# Fitting a nanobody to a lysine-rich face of a sulfurtransferase

This site on a sulfurtransferase poses a mixed chemical problem. Its largely helical surface sets lysines and an arginine among glutamates, beside an exposed hydrophobic patch, so a side chain that complements one residue may repel the next.

Target sequence: MYGEEMTLADLERDNNGYLKDLNEWNEDIAVELSKEEGITLTDDSFKLINFLRNEYINNNANQPNERNMVKSLKDDWKGKLSTKELYVLFPKGPAKQAGKIAGLPETKRKGGY

Starting nanobody (VHH): EVQLVESGGGLVQPGGSLRLSCAASGRTFSLYIMGWFRQAPGQEREFVALIDKSSSDPDYSDSAKGRFTISRDNAKNTVYLQMNSLKPEDTGVYFCAALSDDDVSLSYWGQGTQVTVSS

Here is the predicted structure of the unmutated complex.
Amino acid sequence: MYGEEMTLADLERDNNGYLKDLNEWNEDIAVELSKEEGITLTDDSFKLINFLRNEYINNNANQPNERNMVKSLKDDWKGKLSTKELYVLFPKGPAKQAGKIAGLPETKRKGGY
Amino acid sequence: EVQLVESGGGLVQPGGSLRLSCAASGRTFSLYIMGWFRQAPGQEREFVALIDKSSSDPDYSDSAKGRFTISRDNAKNTVYLQMNSLKPEDTGVYFCAALSDDDVSLSYWGQGTQVTVSS
């Protein structure tokens, strides 16, 4: 097997590219996923990613909406935070795209509001 | 509630320009972050341009920067997207959106207007 860390190529993913086992995720996997999505992760990106992982793992698999993301992250954000800033970080949708890069299951919710 | 109706799409050659308009009806237009999203065939919908409530703080996707300009006219309840130097990869359905940044309001989306950039 591998004596070093696993890469994204070693992990099982569903047909839409979501990790099947969220416990195999780490920040290096997040960076590999972000490259596939064509975005560069910043410290602010990881604030959202870590928030989403914590909500899923430690809060009954909760998958926050965009308003809850803003509300929860606003106090620790350097500068203004609104839904607009989340889309700058994740252009395909902060819930959908950041959730995927966070190694979390695809949301069942339609309509990327 | 808000209803959004896009217009201004069409067929244009590469290098051309289009101006999209989105007429909003409803009492709360000035309370929303307004924006444009696009969806190419076989792709997920993605952000193109967003502008805050004050009309002074636009943000653009990397592909839109320098070529597209978003503006809003709160007196007319209208948001615009001026698209210059259009490329074939700009082809898609462009949706107007009214995005909420609070717990109680929903976000609203228009039906979309087709933009095709082709020889």

Numbering runs sequentially along each chain, not by an antibody scheme. At the start, the binder's framework meets target Y87, V88, P91 and K96, its CDR2 acids face target K80 and K84, and its CDR3 reaches target T83.

None of these binders has been made or assayed; structures and outcomes alike are computed. Each variant applies script-chosen substitutions to the best binder so far, called the working design.

## 1. I51→W + D59→L

In CDR2, I51 only grazes target K84, while D59 forms a salt bridge with that lysine and rests against target V88. I'd call this pair a heavy loser for predicted binding. No reliable pose emerges. Losing the salt bridge or crowding the loop with tryptophan could each be responsible, and the starting design stays.

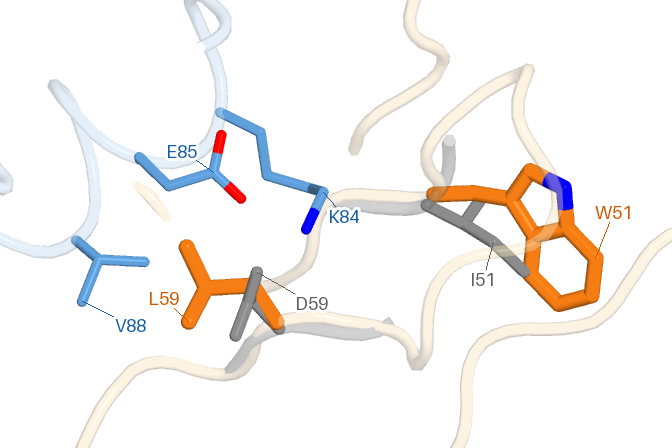
I51→W + D59→L laid onto the earlier pose near target K84, E85 and V88, with old side chains gray, new ones orange and target residues blue. Here and below, any dashes link polar atoms that lie close in one sampled model; the text goes by what most predictions agree on, which may be fewer bonds.

## 2. L50→E + D59→L

Binder L50 lies against target K84 and Y87, and D59 pairs with the same lysine. Here is the call: predicted binding is far down. The complex cannot be placed with confidence, and the variant is dropped. It plausibly buries a charge at a hydrophobic contact while removing a useful one nearby.

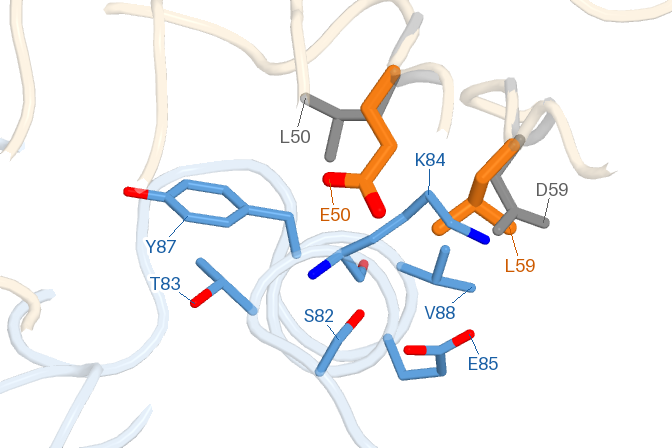
L50→E + D59→L laid onto the earlier pose, with target K84, Y87 and V88.

## 3. S30→G + D103→P

S30 in CDR1 has no lasting target contact, and D103 in CDR3 just brushes target R67. Engineered into the working design, the pair tightens modelled binding and is carried forward.

P103 packs against target R67 and K71, while G30 remains outside the interface. Binder D101 gains hydrogen bonds to target T83, though binder W109 leaves target Y113. Proline may stiffen CDR3 in a useful shape, but its effect is not isolated.

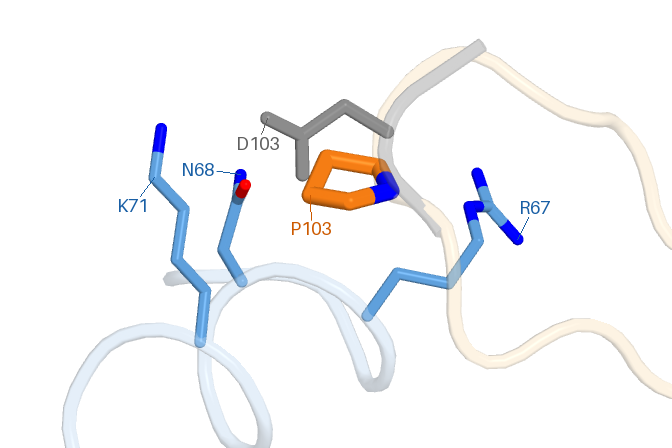
D103→P beside target R67, N68 and K71.

## 4. L50→N + D52→E

Binder L50 contacts target K84 and Y87, and nearby D52 forms a salt bridge with target K80. It would seem that this pair leaves predicted affinity much lower, so it is set aside. There is no dependable pose to inspect, but a polar amide is probably a poor substitute for leucine against the tyrosine ring.

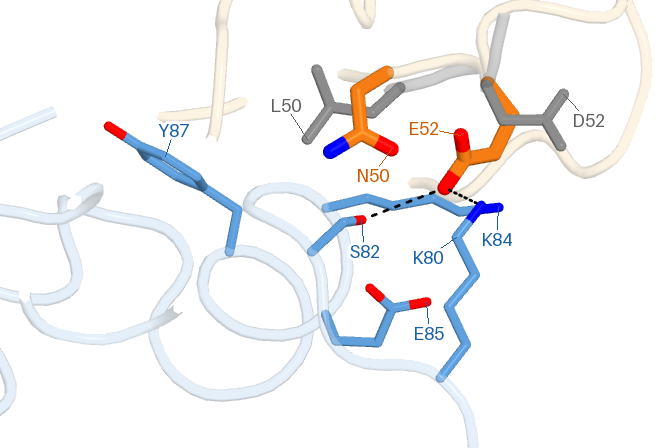
L50→N + D52→E with target K80, K84 and Y87.

## 5. T28→S + S105→D

T28 in CDR1 makes no regular contact, and S105 in CDR3 has a backbone hydrogen bond with target R67. When it comes to this pair, computed binding stays about where it was, and the working design is unchanged. D105 keeps the bond, which may be indifferent to its side chain, and S28 adds no contact.

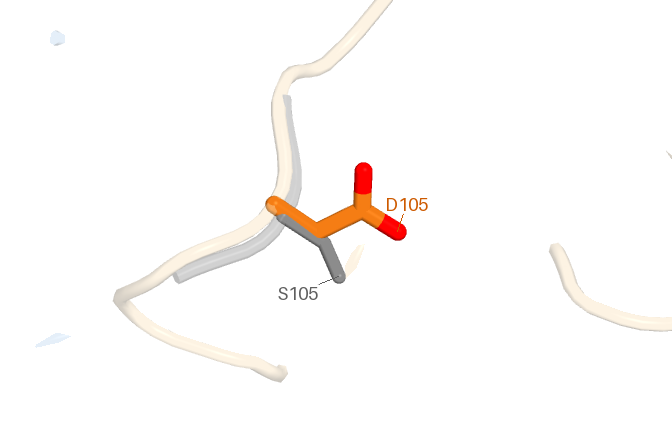
S105→D, with no target residue close enough to draw.

## 6. D52→E + S105→D

Binder D52 pairs with target K80, and binder S105 has its backbone bond with target R67. If these substitutions were made, binding would be expected to improve. Both are carried forward.

E52 keeps the salt bridge, packs along target K80 and K84, and hydrogen-bonds to target S82, despite approaching target E85. D105 retains the backbone bond. Binder I33, D101 and S107 gain contacts with target T83, V70 and R67, respectively. Since variant 5 changes little, glutamate's longer reach is the likelier cause, though the substitutions may cooperate.

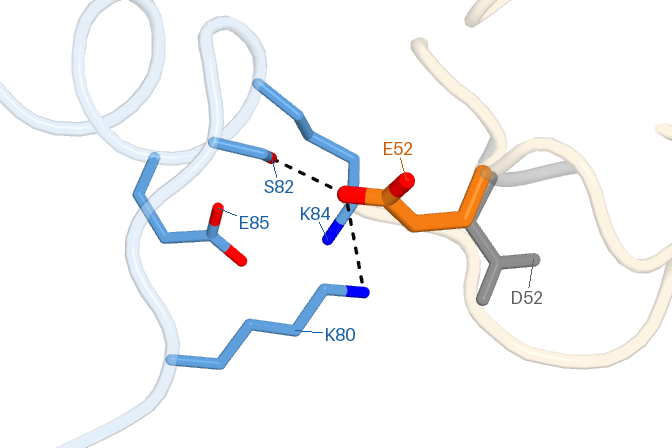
D52→E among target K80, S82, K84 and E85.

## 7. E52→D + S107→R

Binder E52 touches target K80, S82 and K84, while S107 in CDR3 hydrogen-bonds to target R67. I'd call this variant a loser for predicted binding by a wide margin, and it is not kept. No convincing pose results. The shorter acid may lose reach, and the new arginine may be repelled by target R67.

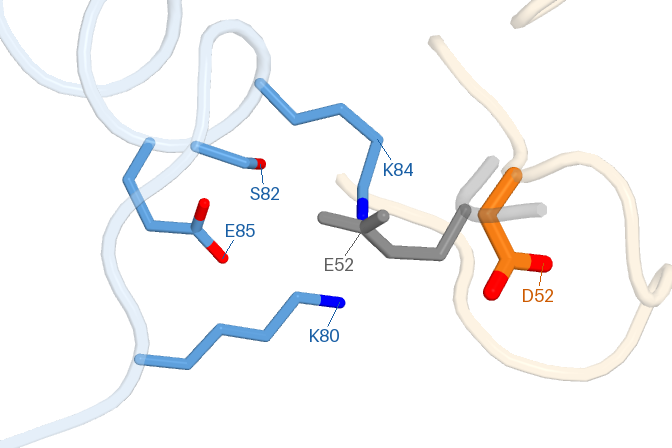
E52→D with target K80, S82, K84 and E85.

## 8. S54→D + S107→R

S54 in CDR2 has no consistent partner, whereas binder S107 bonds to target R67. The call here is that modelled binding is sharply down. Again the pose is unresolved and the variant is discarded. Arginine, shared with variant 7, is the natural suspect.

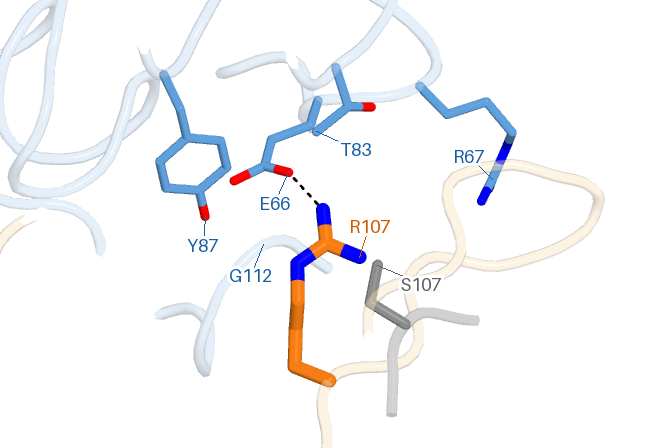
S107→R near target E66, R67 and Y87.

## 9. L106→A + S107→H

In CDR3, L106 skims target R67 and S107 hydrogen-bonds to it. Built into the working design, these substitutions strengthen predicted binding, and both stay.

H107 hydrogen-bonds to target E66 and lies against target R67, while A106 remains marginal. A compact, mostly uncharged ring may suit these adjacent opposite charges, although trimming the leucine could also contribute.

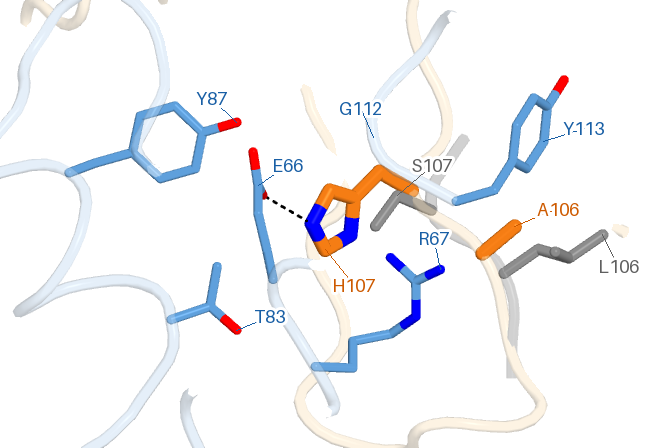
L106→A + S107→H with target E66, R67, Y87 and Y113.

## 10. S100→W + H107→N

In CDR3, S100 has a backbone hydrogen bond with target T83, and H107 engages target E66 and R67. The pair appears to leave computed affinity far lower and is rejected.

N107 holds target E66 but not R67. W100 finds no stable contact, and binder I33 and D101 lose some of their hold on target S82 and T83. Tryptophan's bulk may displace the loop, compounding the loss of the histidine ring.

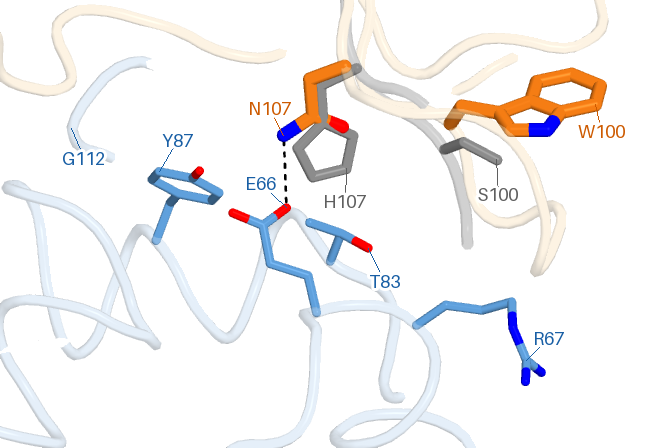
S100→W + H107→N beside target E66, R67 and T83.

## 11. E52→D + H107→R

In the working design, E52 now contacts target S82 and K84, and H107 spans target E66 and R67. With these substitutions, predicted binding gets much worse, so neither is kept.

D52 forms a salt bridge with target K80. R107 forms one with target E66 and hydrogen-bonds to target Y87, but approaches target R109. Binder I33, L99 and S100 all lose target T83, suggesting that the new charge pairs come at the cost of a close fit.

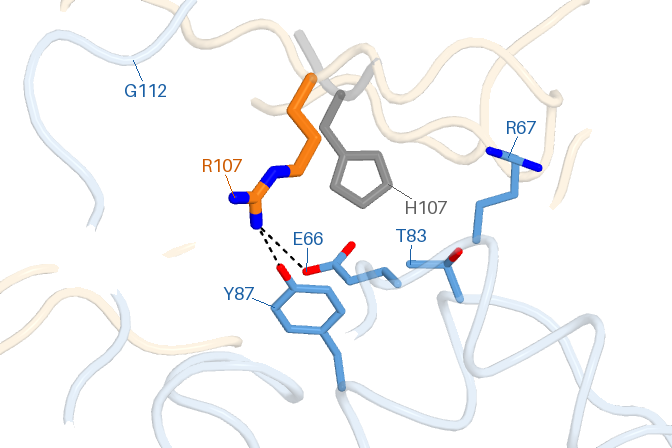
H107→R with target E66, R67, T83 and Y87.

## 12. S54→D + H107→R

Binder S54 has no firm target contact, while binder H107 meets target E66 and R67. If this pair were introduced, binding would probably be severely compromised, according to the prediction, so the working design stands. Without a trustworthy pose, contacts cannot explain the result, though it echoes variant 8.

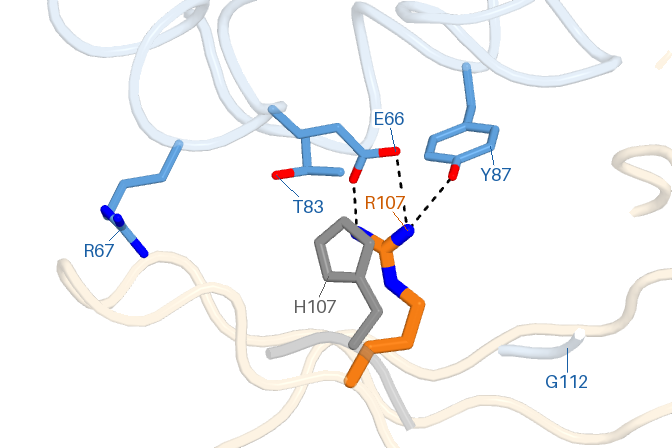
H107→R near target E66, R67 and G112.

## 13. T28→S + H107→R

Binder T28 lies outside the interface, and binder H107 sits against target E66 and R67. I'd call this one a major loser for modelled binding, and it goes no further.

R107 pairs with target E66, but binder I33 and L99 lose target T83, and binder D105 now lies near target N65 and the like-charged E66. Because T28→S appears harmless in variant 5, this points strongly to arginine, perhaps too long for the space.

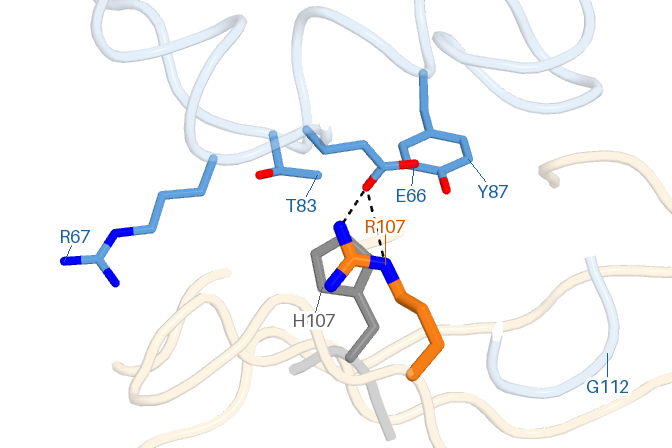
H107→R beside target E66, T83 and Y87.

## 14. E52→D + P103→D

Binder E52 contacts target S82 and K84, and binder P103 rests on target R67 and K71. The call for restoring both aspartates is that predicted binding is down, so E52 and P103 remain.

D52 exchanges its contacts for a salt bridge with target K80. D103 hardly reaches target R67, which binder D105 and H107 also lose. This fits useful roles for both glutamate and proline without separating them.

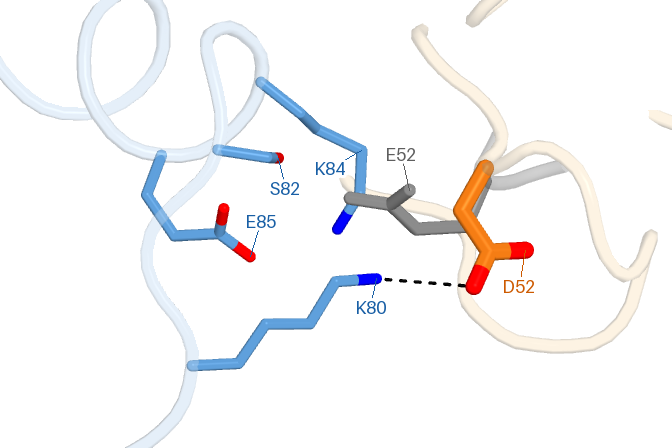
E52→D near target K80, S82 and K84.

## 15. I33→Q + H107→R

I33 in CDR1 packs against target T83 and K84, and binder H107 touches target E66 and R67. Placed in the working design, the pair greatly loosens computed binding and is dropped. No pose is credible. Glutamine may spoil a nonpolar contact, but arginine could account for the loss by itself.

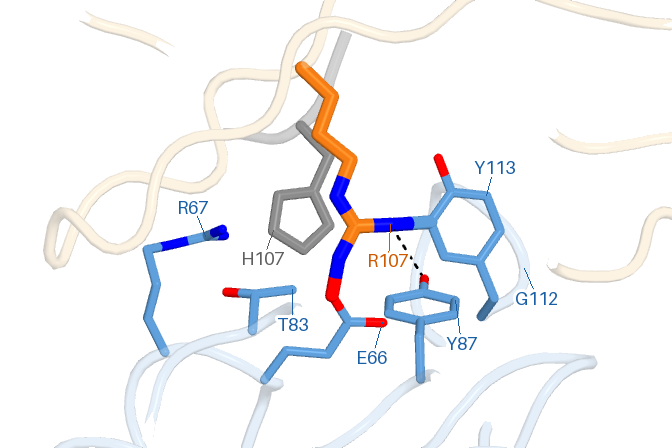
H107→R with target E66, R67, T83 and Y113.

## 16. P58→G + D105→S

P58 in CDR2 lightly touches target K84, and binder D105 has a backbone bond with target R67. It would seem that predicted affinity ends up far lower, and neither substitution is adopted.

S105 keeps that bond and binder H107 gains one to target R67, but binder D57 loses its salt bridge with target K84. Given how little position 105 appears to matter in variant 5, a more flexible CDR2 is the likelier explanation.

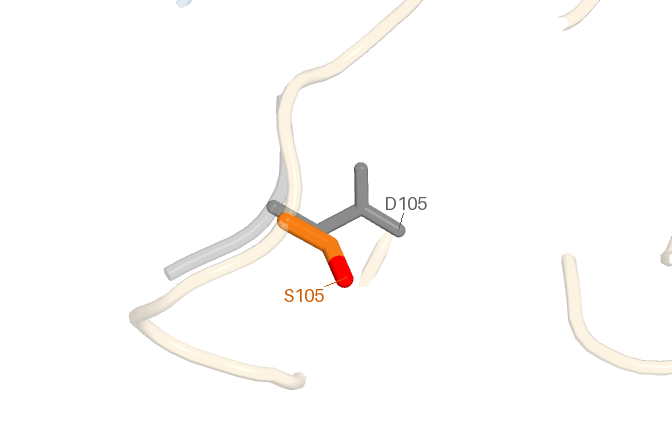
D105→S, with no target residue near enough to be shown.

## 17. I51→P + D101→S

Binder I51 grazes target K84. D101 in CDR3 packs against target V70 and S82 and hydrogen-bonds to the backbone and side chain of target T83. As for this pair, modelled binding gets much worse, and the working design stays. The pose is uncertain. Proline may distort the strand entering CDR2, and serine may be too short to replace aspartate's bonds.

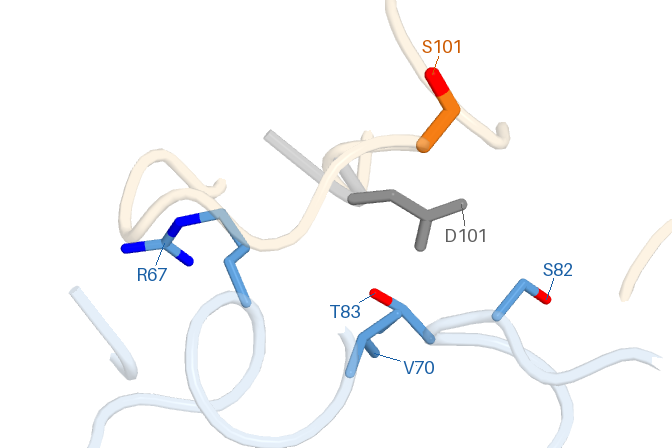
D101→S laid onto the earlier pose, with target V70, S82 and T83.

## 18. D101→R + A106→K

Binder D101 holds target V70, S82 and T83, while binder A106 scarcely meets target R67. Were these substitutions made, binding would be expected to suffer badly, so they are left out. No clear pose is found. Arginine cannot accept hydrogen bonds as aspartate does, and both new positive charges may be repelled by target R67.

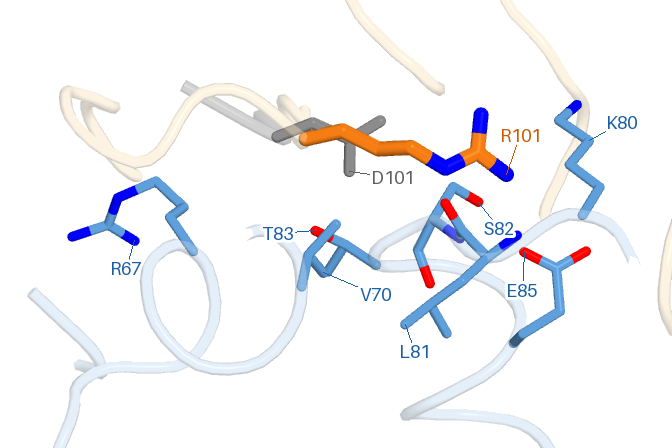
D101→R laid onto the earlier pose, with target R67, V70, S82 and T83.

## What this target wants from a binder

The best design is variant 9, predicted to bind far better than the start. It carries S30→G + D52→E + D103→P + S105→D + L106→A + S107→H, and its interface is modelled with confidence.

Final sequence: EVQLVESGGGLVQPGGSLRLSCAASGRTFGLYIMGWFRQAPGQEREFVALIEKSSSDPDYSDSAKGRFTISRDNAKNTVYLQMNSLKPEDTGVYFCAALSDDPVDAHYWGQGTQVTVSS

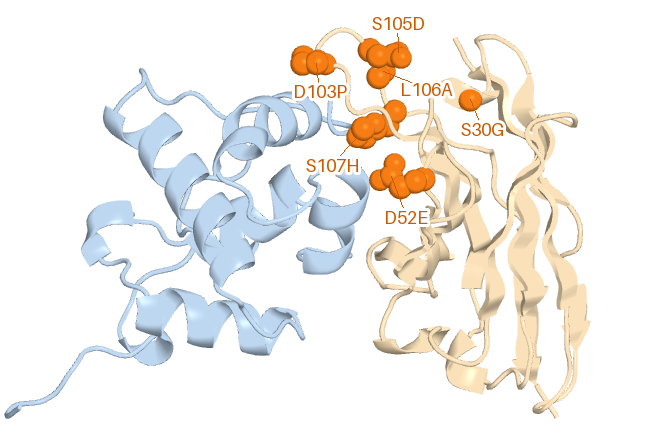
The final complex, with the target pale blue, the binder pale orange and side chains that differ from the start as orange spheres.

The predictions favor nonpolar cover for target T83, K84, Y87, V88 and P91, supplied by binder I33, F37, F47, L50 and L99. Acids flank that core: binder D57 and D59 pair with target K84, and binder E44 with target K96. Of these binder positions, only 33, 50 and 59 are varied, so the case for the rest depends on their modelled contacts.

In the loops, the favored residues are a glutamate at 52 long enough to reach target S82, a small side chain at 100, and an aspartate at 101 to accept hydrogen bonds from target T83. Proline at 103 and histidine at 107 offer rings to target R67, with the histidine also bonding to target E66.

The predictions argue most consistently against arginine at 107, even when it forms a salt bridge. Polar residues at 50, tryptophan or proline at 51, glycine at 58, bulk at 100 and loss of the acids at 59 or 101 also look unfavorable, although each is seen only alongside another substitution. Overall, the models favor a close fit around target T83 and R67 over an added charge pair.